Nanobody variants against Arthrobacter alkylmercury lyase

The target was alkylmercury lyase from Arthrobacter: MIELLIINDCPNSAPAKDLFLRALALEGLDPRSLAVKVIENDDDAAAADFHGSPSFVMDGQDLFPATGEPAVSCRVYATETGLAGLPELDVLRRAIRAA

The starting nanobody, numbered sequentially along its chain, was: EVQLVESGGGLVQPGGSLTLSCAASGFSIRDKYVAWYRQAPGKKRELVAGISSSGIADYMDSVKGRFTISRDNAKNSVYLQMNSLRAEDTAVYYCATFGFEGTPHYYDVKFLWGQGTLVTVSS

Predicted structure:
Amino acid sequence: MIELLIINDCPNSAPAKDLFLRALALEGLDPRSLAVKVIENDDDAAAADFHGSPSFVMDGQDLFPATGEPAVSCRVYATETGLAGLPELDVLRRAIRAA
Amino acid sequence: EVQLVESGGGLVQPGGSLTLSCAASGFSIRDKYVAWYRQAPGKKRELVAGISSSGIADYMDSVKGRFTISRDNAKNSVYLQMNSLRAEDTAVYYCATFGFEGTPHYYDVKFLWGQGTLVTVSS
């Protein structure tokens, strides 16, 4: 089960859809396996162990495990050039392969 | 009618070039990721190249530097320029689009495939 968890109001939610599709296709996975789920409240965030938008989830596990409490928030990722709203494509691809 | 139509396939010698076209009708490709896949006899269909709605191109290593994907949203079309063709590039080439369908709170990816165009690279 492959899911992208987002908050519609976060600016990186739409680009995250493209990024996950690209990574899945490049790794030879069927992009039709991807579902997008919108997180709307704290209960949804807790149930999904959601640490901000976007979250890239495979088989119920965040590909980028985070510390702290689940939160309805916009998320940042560490990249080679600093903090960004999305992981780099190569990093996401490696996370998919490791899952 | 919603469809993708590939064209431009044919027989070409090694080292040759072909340009494949994928024309969409009945819907717009403007907001969609569009990809070329290929399937050689007895093999699984594999990604060749893809292009995002914003124009970012992705290539499998086997074609990087030889193939170029492009999109023309005004013509509702995507192109694959194939140069320095090799025998292992022989395959049926398929255009595909990915869209999202479902409810505002949960939606998944839907594919639309073309019927394919045959590329044969042979001496």

All structures and binding effects described here were computed rather than measured, and they may be mistaken.

The first design changed aspartate 58 to lysine in the nanobody's CDR2, and the result was a large predicted loss. Asp58 had formed a salt bridge with the target's Arg22 and rested against its Leu26, whereas the lysine variant could not be placed reliably. Putting a positive charge beside the arginine probably turned attraction into repulsion. The starting sequence remained the working design.

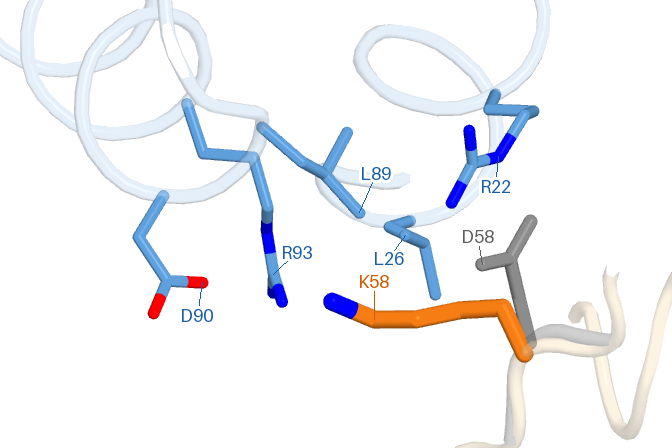
Aspartate 58 to lysine, overlaid on the earlier pose, with the old side chain gray, the new one orange, and target residues including Arg22 and Leu26 blue. Dashes in these pictures mark polar contacts in a single prediction; the description keeps to bonds found in a majority of the models.

Aspartate 58 to tyrosine, together with phenylalanine 98 to methionine in CDR3, was computed to be strongly unfavorable. Tyrosine could not supply the charge that had paired with the target's Arg22, and methionine replaced a rigid ring that had lain against target Leu21 and Pro31. No dependable binding mode emerged, and either mutation or both could have been responsible.

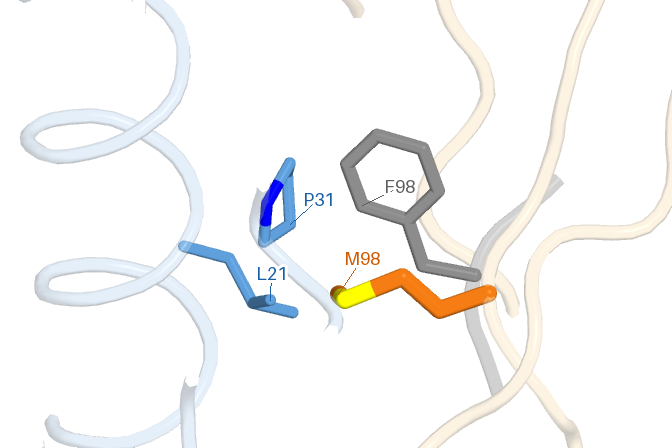
Phenylalanine 98 to methionine, overlaid on the earlier pose beside target Leu21 and Pro31.

With tyrosine 59 to methionine in CDR2 and phenylalanine 100 to glutamine in CDR3, the modelled interface deteriorated sharply. Tyr59 had only grazed the target's Leu26, but Phe100 had nestled among its Lys17, Leu21 and Val36. A polar amide in that largely greasy spot seemed the likelier cause, although the mutations were not separated and the new pose was uncertain.

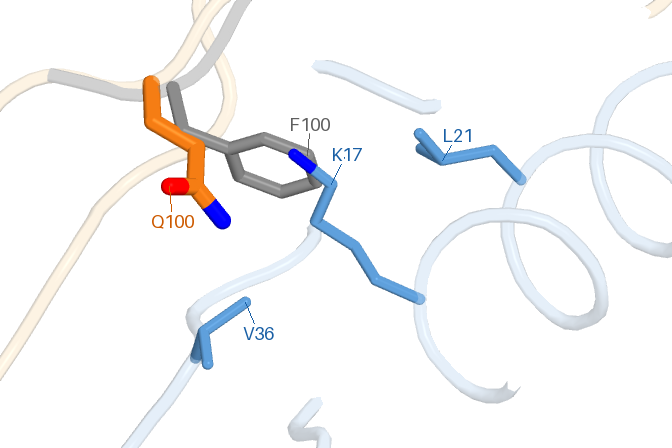
Phenylalanine 100 to glutamine, with target Lys17, Leu21 and Val36.

Phenylalanine 98 to valine, on its own, gave a large predicted loss. The ring had covered the target's Leu21 and Pro31, and without it the nanobody found no convincing position. Valine is hydrophobic too, but short and branched, which suggested that this site needed reach and surface area as well as nonpolar character.

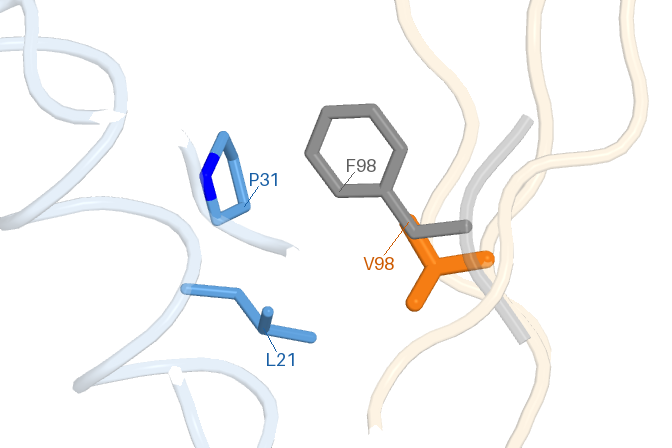
Phenylalanine 98 to valine, facing target Leu21 and Pro31.

The next design paired phenylalanine 98 to valine with tyrosine 106 to glutamine, also in CDR3, and was computed to be highly unfavorable. Tyr106 had lain along the target's Ala35 and Lys37, and the variant's contacts could not be trusted. Since the valine alone had already been so costly, this said little about position 106.

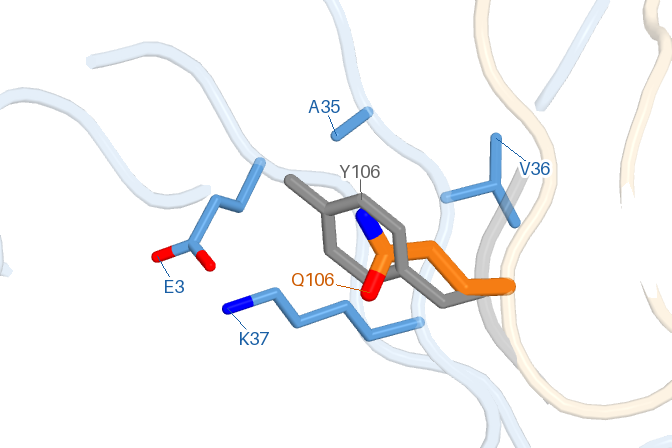
Tyrosine 106 to glutamine, near target Ala35, Val36 and Lys37.

In CDR1, tyrosine 33 to leucine made the modelled interface deteriorate severely. Tyr33 had leaned on the target's Arg22, the same helix residue that the binder's Asp58 engaged. Aromatic rings offer a flat face that suits arginine, and leucine presumably could not substitute, though its placement was too uncertain to show this.

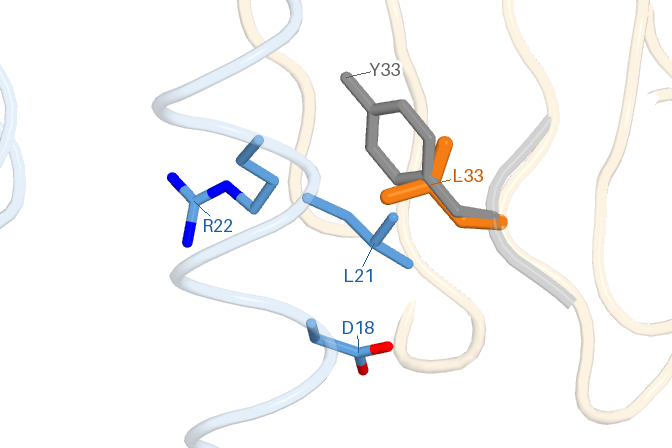
Tyrosine 33 to leucine, overlaid on the earlier pose with target Asp18, Leu21 and Arg22.

Serine 52 to glutamate, in CDR2, brought a large predicted loss. The serine had only brushed the target's Asp18, yet the variant had no well-defined pose. A longer, negative side chain may have been repelled by that aspartate or simply lacked room, so even a marginal contact could restrict what a position accepted.

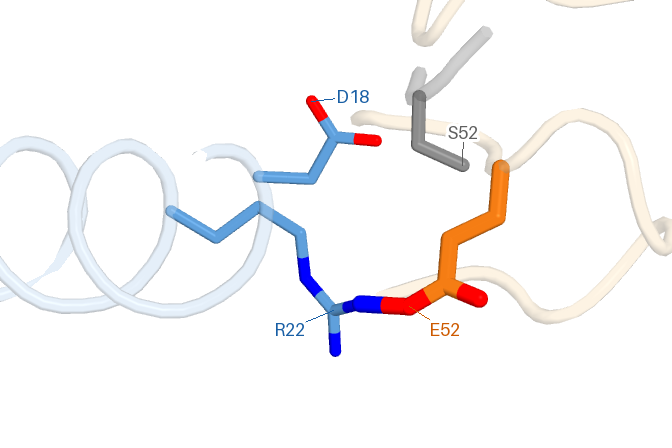
Serine 52 to glutamate, near target Asp18 and Arg22.

Tyrosine 106 to valine combined with aspartate 108 to threonine, both in CDR3, was computed to be unfavorable, though less so than the preceding designs. Both original side chains had touched Ala35 on a target strand, and the tyrosine had also reached its Lys37. Without a reliable structure, the loss could not be assigned to either mutation. The working design was still the starting sequence.

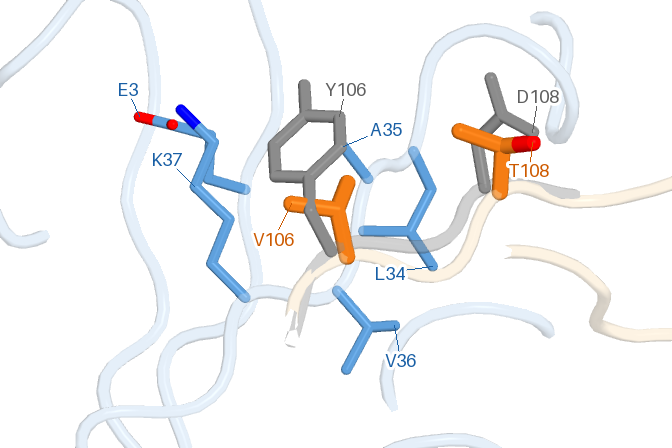
Tyrosine 106 to valine and aspartate 108 to threonine, along target Leu34 through Lys37.

Histidine 105 to threonine, in CDR3, produced a predicted gain. His105 had made a backbone hydrogen bond with the target's Val38, while touching and hydrogen bonding to its Glu40. Threonine kept the backbone bond and the packing against Glu40, gave up the hydrogen bond to that glutamate, and added packing against Val38. Its branched side chain favors an extended backbone, which may have suited pairing with the target strand. This became the working design.

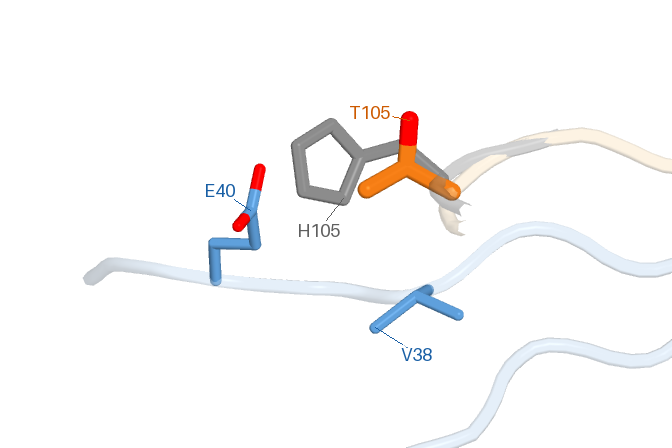
Histidine 105 to threonine, with target Val38 and Glu40.

On that background, aspartate 58 to glutamate was computed to be strongly unfavorable. The negative charge that had paired with the target's Arg22 was retained, but the complex could no longer be modelled with confidence. One extra methylene was apparently too much between the target's Arg22 and Leu26, implying that geometry mattered as well as charge.

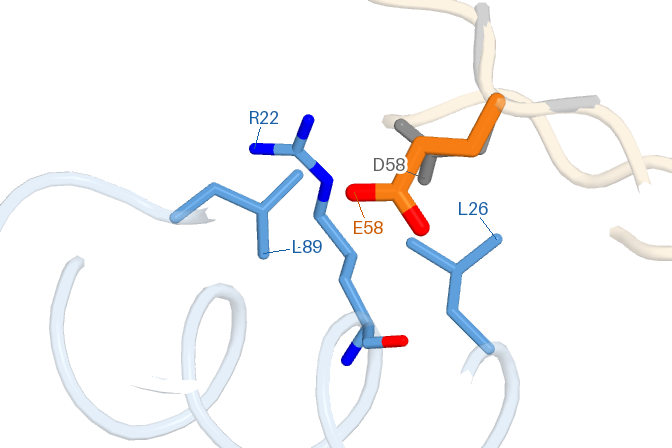
Aspartate 58 to glutamate, overlaid on the earlier pose with target Arg22, Leu26 and Leu89.

The modelled interface improved with tyrosine 107 to glutamine in CDR3. Glutamine preserved the hydrogen bond to the target's Lys17 and the backbone bond to its Val36, while losing the ring's packing against both. Elsewhere, the binder's Tyr33 gained contact with target Leu21 and its Phe100 with target Leu34, while its Val109 drew away from Leu21 and its Phe111 from target Pro31. Removing the bulky ring may have let the loop settle differently. The glutamine joined Thr105 in the working design.

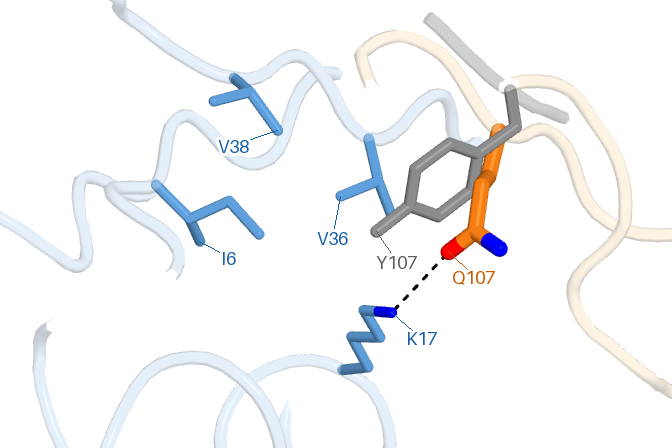
Tyrosine 107 to glutamine, among target Ile6, Lys17, Val36 and Val38.

A large predicted loss followed from aspartate 58 to threonine. Threonine is close to aspartate in size but cannot form the salt bridge to the target's Arg22, and no credible pose was found. Together with the other replacements here, this pointed to a need for a side chain both short and negative.

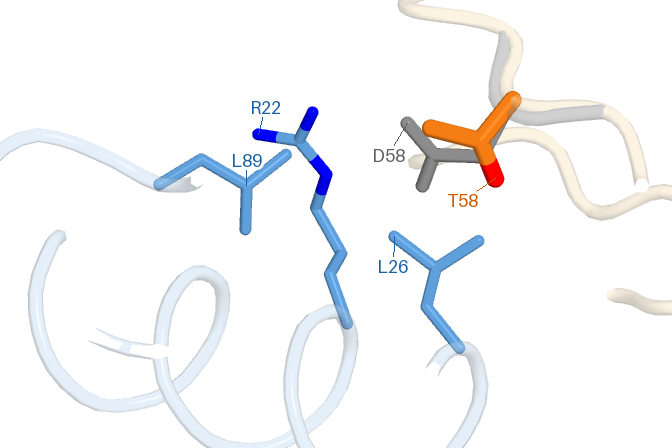
Aspartate 58 to threonine, overlaid on the earlier pose with target Arg22, Leu26 and Leu89.

Aspartate 108 to threonine with phenylalanine 111 to serine, both in CDR3, was computed to be highly favorable. In the working design, Asp108 had only skimmed the target's Leu34 and Ala35, and threonine did the same. Serine sat against the target's Arg32 as phenylalanine had, and the binder's Val109 regained contact with target Leu21. These modest changes did not explain so large a gain, and neither mutation was tested alone. Both were carried into the working design.

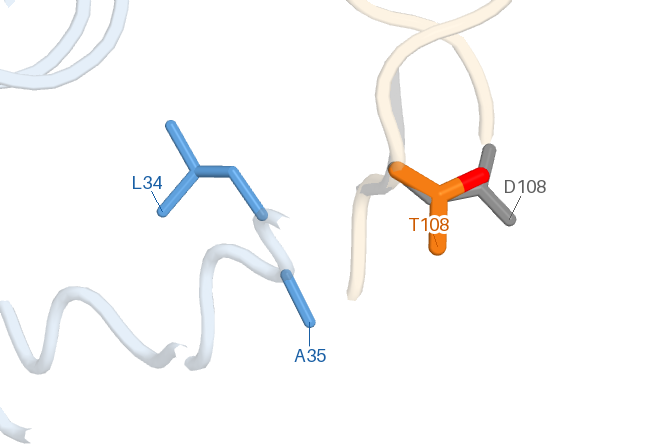
Aspartate 108 to threonine, beside target Leu34 and Ala35.

Isoleucine 56 to leucine in CDR2, with valine 109 to isoleucine in CDR3, left the modelled interface essentially unchanged. Either residue at 56 lay against the target's Arg22, and either at 109 met its Leu21, Pro31, Arg32 and Leu34. These similar aliphatic side chains seemed to do the same jobs, and neither mutation was kept.

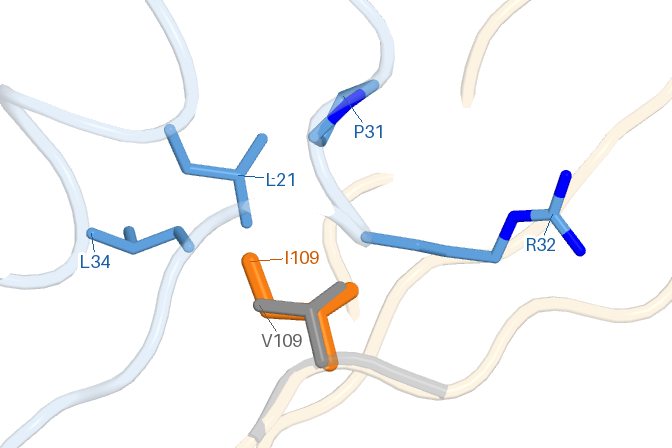
Valine 109 to isoleucine, among target Leu21, Pro31, Arg32 and Leu34.

Tyrosine 106 to aspartate was computed to be neutral. The ring's packing on the target's Ala35 and Lys37 gave way to glancing contact with its Val36 and Lys37, and no salt bridge formed with the lysine. That packing had apparently contributed little, although the working design kept its tyrosine.

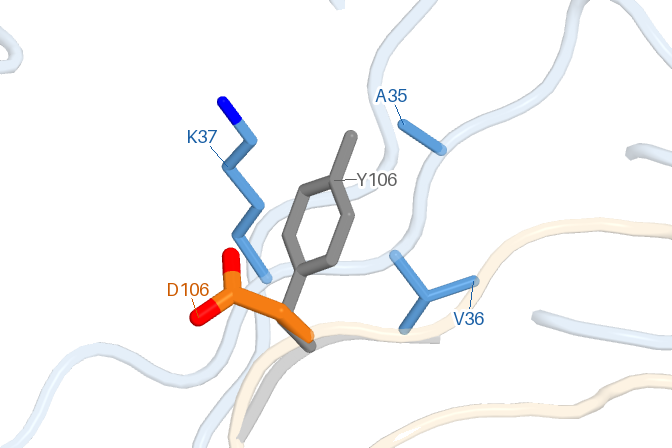
Tyrosine 106 to aspartate, with target Ala35, Val36 and Lys37.

Glutamine 107 to glutamate gave neither a predicted gain nor a loss. The backbone bond to the target's Val36 persisted, and the hydrogen bond to its Lys17 became a salt bridge. The cost of stripping water from the charges may have offset their attraction. Gln107 stayed.

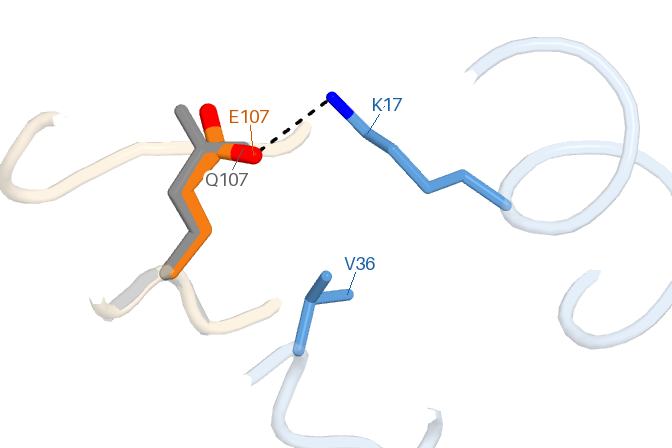
Glutamine 107 to glutamate, with target Lys17 and Val36.

With phenylalanine 98 to tyrosine, the modelled interface held steady. Tyrosine covered the target's Leu21 and Pro31 as before and also reached its Arg32, without evident benefit. Set against the valine result, this suggested that the aromatic ring was the useful feature and the hydroxyl merely tolerated. The mutation was not retained.

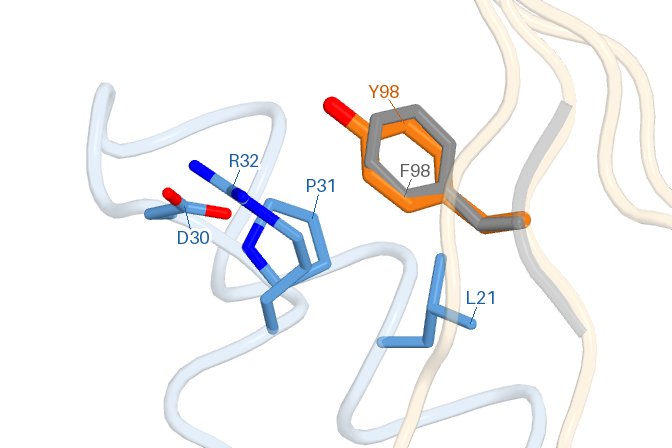
Phenylalanine 98 to tyrosine, near target Leu21, Pro31 and Arg32.

Glutamine 107 to leucine made no appreciable computed difference and was not adopted. Leucine lost the hydrogen bond to the target's Lys17, kept the backbone bond to its Val36, and packed against that valine. Since glutamine, glutamate and leucine fared alike, the earlier gain here probably came from shedding tyrosine's bulk more than from any particular side-chain interaction.

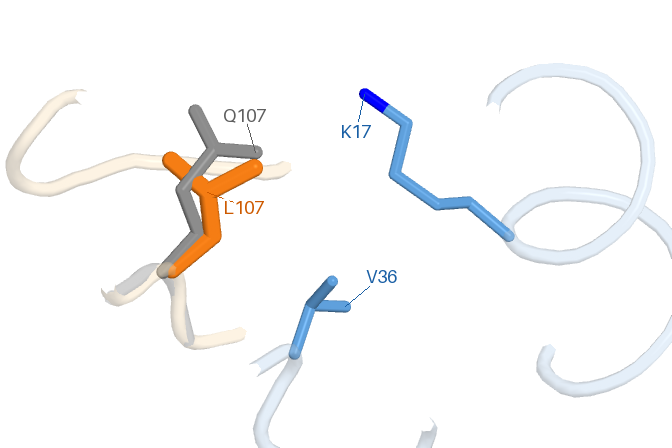
Glutamine 107 to leucine, with target Lys17 and Val36.

Tyrosine 106 to lysine was computed to be about neutral. Lysine gave up the contacts with the target's Ala35 and Lys37 and only just reached its Val36. With either charge accepted, this side chain probably faced mostly toward solvent. The working design stayed as it was.

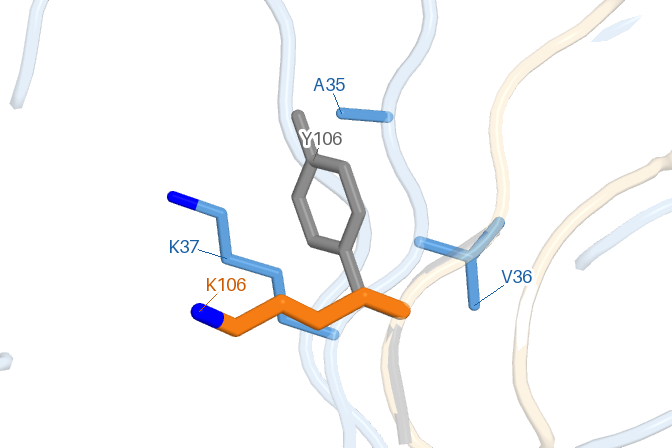
Tyrosine 106 to lysine, with target Ala35, Val36 and Lys37.

The best design overall carried histidine 105 to threonine, tyrosine 107 to glutamine, aspartate 108 to threonine and phenylalanine 111 to serine, all in CDR3. It showed a large predicted gain over the start, with a confidently modelled interface.

Its sequence was: EVQLVESGGGLVQPGGSLTLSCAASGFSIRDKYVAWYRQAPGKKRELVAGISSSGIADYMDSVKGRFTISRDNAKNSVYLQMNSLRAEDTAVYYCATFGFEGTPTYQTVKSLWGQGTLVTVSS

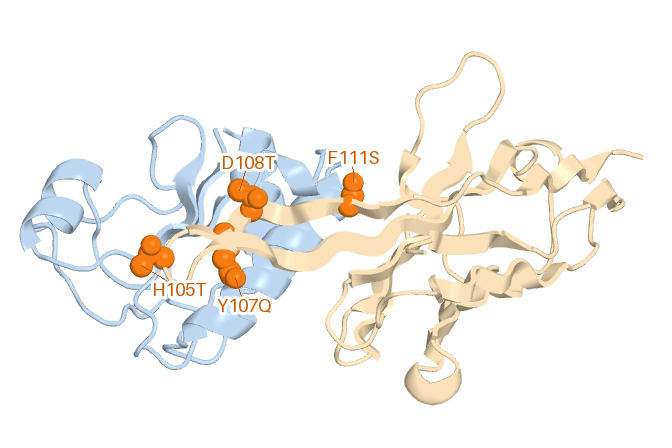
The whole final complex, with the target pale blue, the nanobody pale orange, and side chains that differ from the start as orange spheres.

Taken together, the predictions favored a binder that covered the target's helical surface around Leu21 and Arg22 while pairing CDR3 with the strand at its Val36 and Val38. Facing Arg22, they favored the short acidic Asp58, for which no tested replacement served, and the ring of Tyr33. Around Leu21, they favored an aromatic residue at binder position 98, valine or isoleucine at 109, and probably the ring of Phe100, although that was changed only in a pair. In the final model, the binder's Ile56 also touched Arg22, and its framework residues Leu47 and Met60 lay against target Leu26.

Along the strand, backbone hydrogen bonds from binder positions 105 and 107 appeared to carry the pairing, with threonine preferred to histidine at 105 and a medium-sized, nonaromatic side chain preferred at 107. Thr108 and Ser111 were favored as a pair, while position 106 accepted tyrosine or either charge. The predictions argued against altering the length or charge of Asp58, trading the rings at 33 or 98 for smaller aliphatic side chains, and placing a long acidic residue at 52 beside the target's Asp18.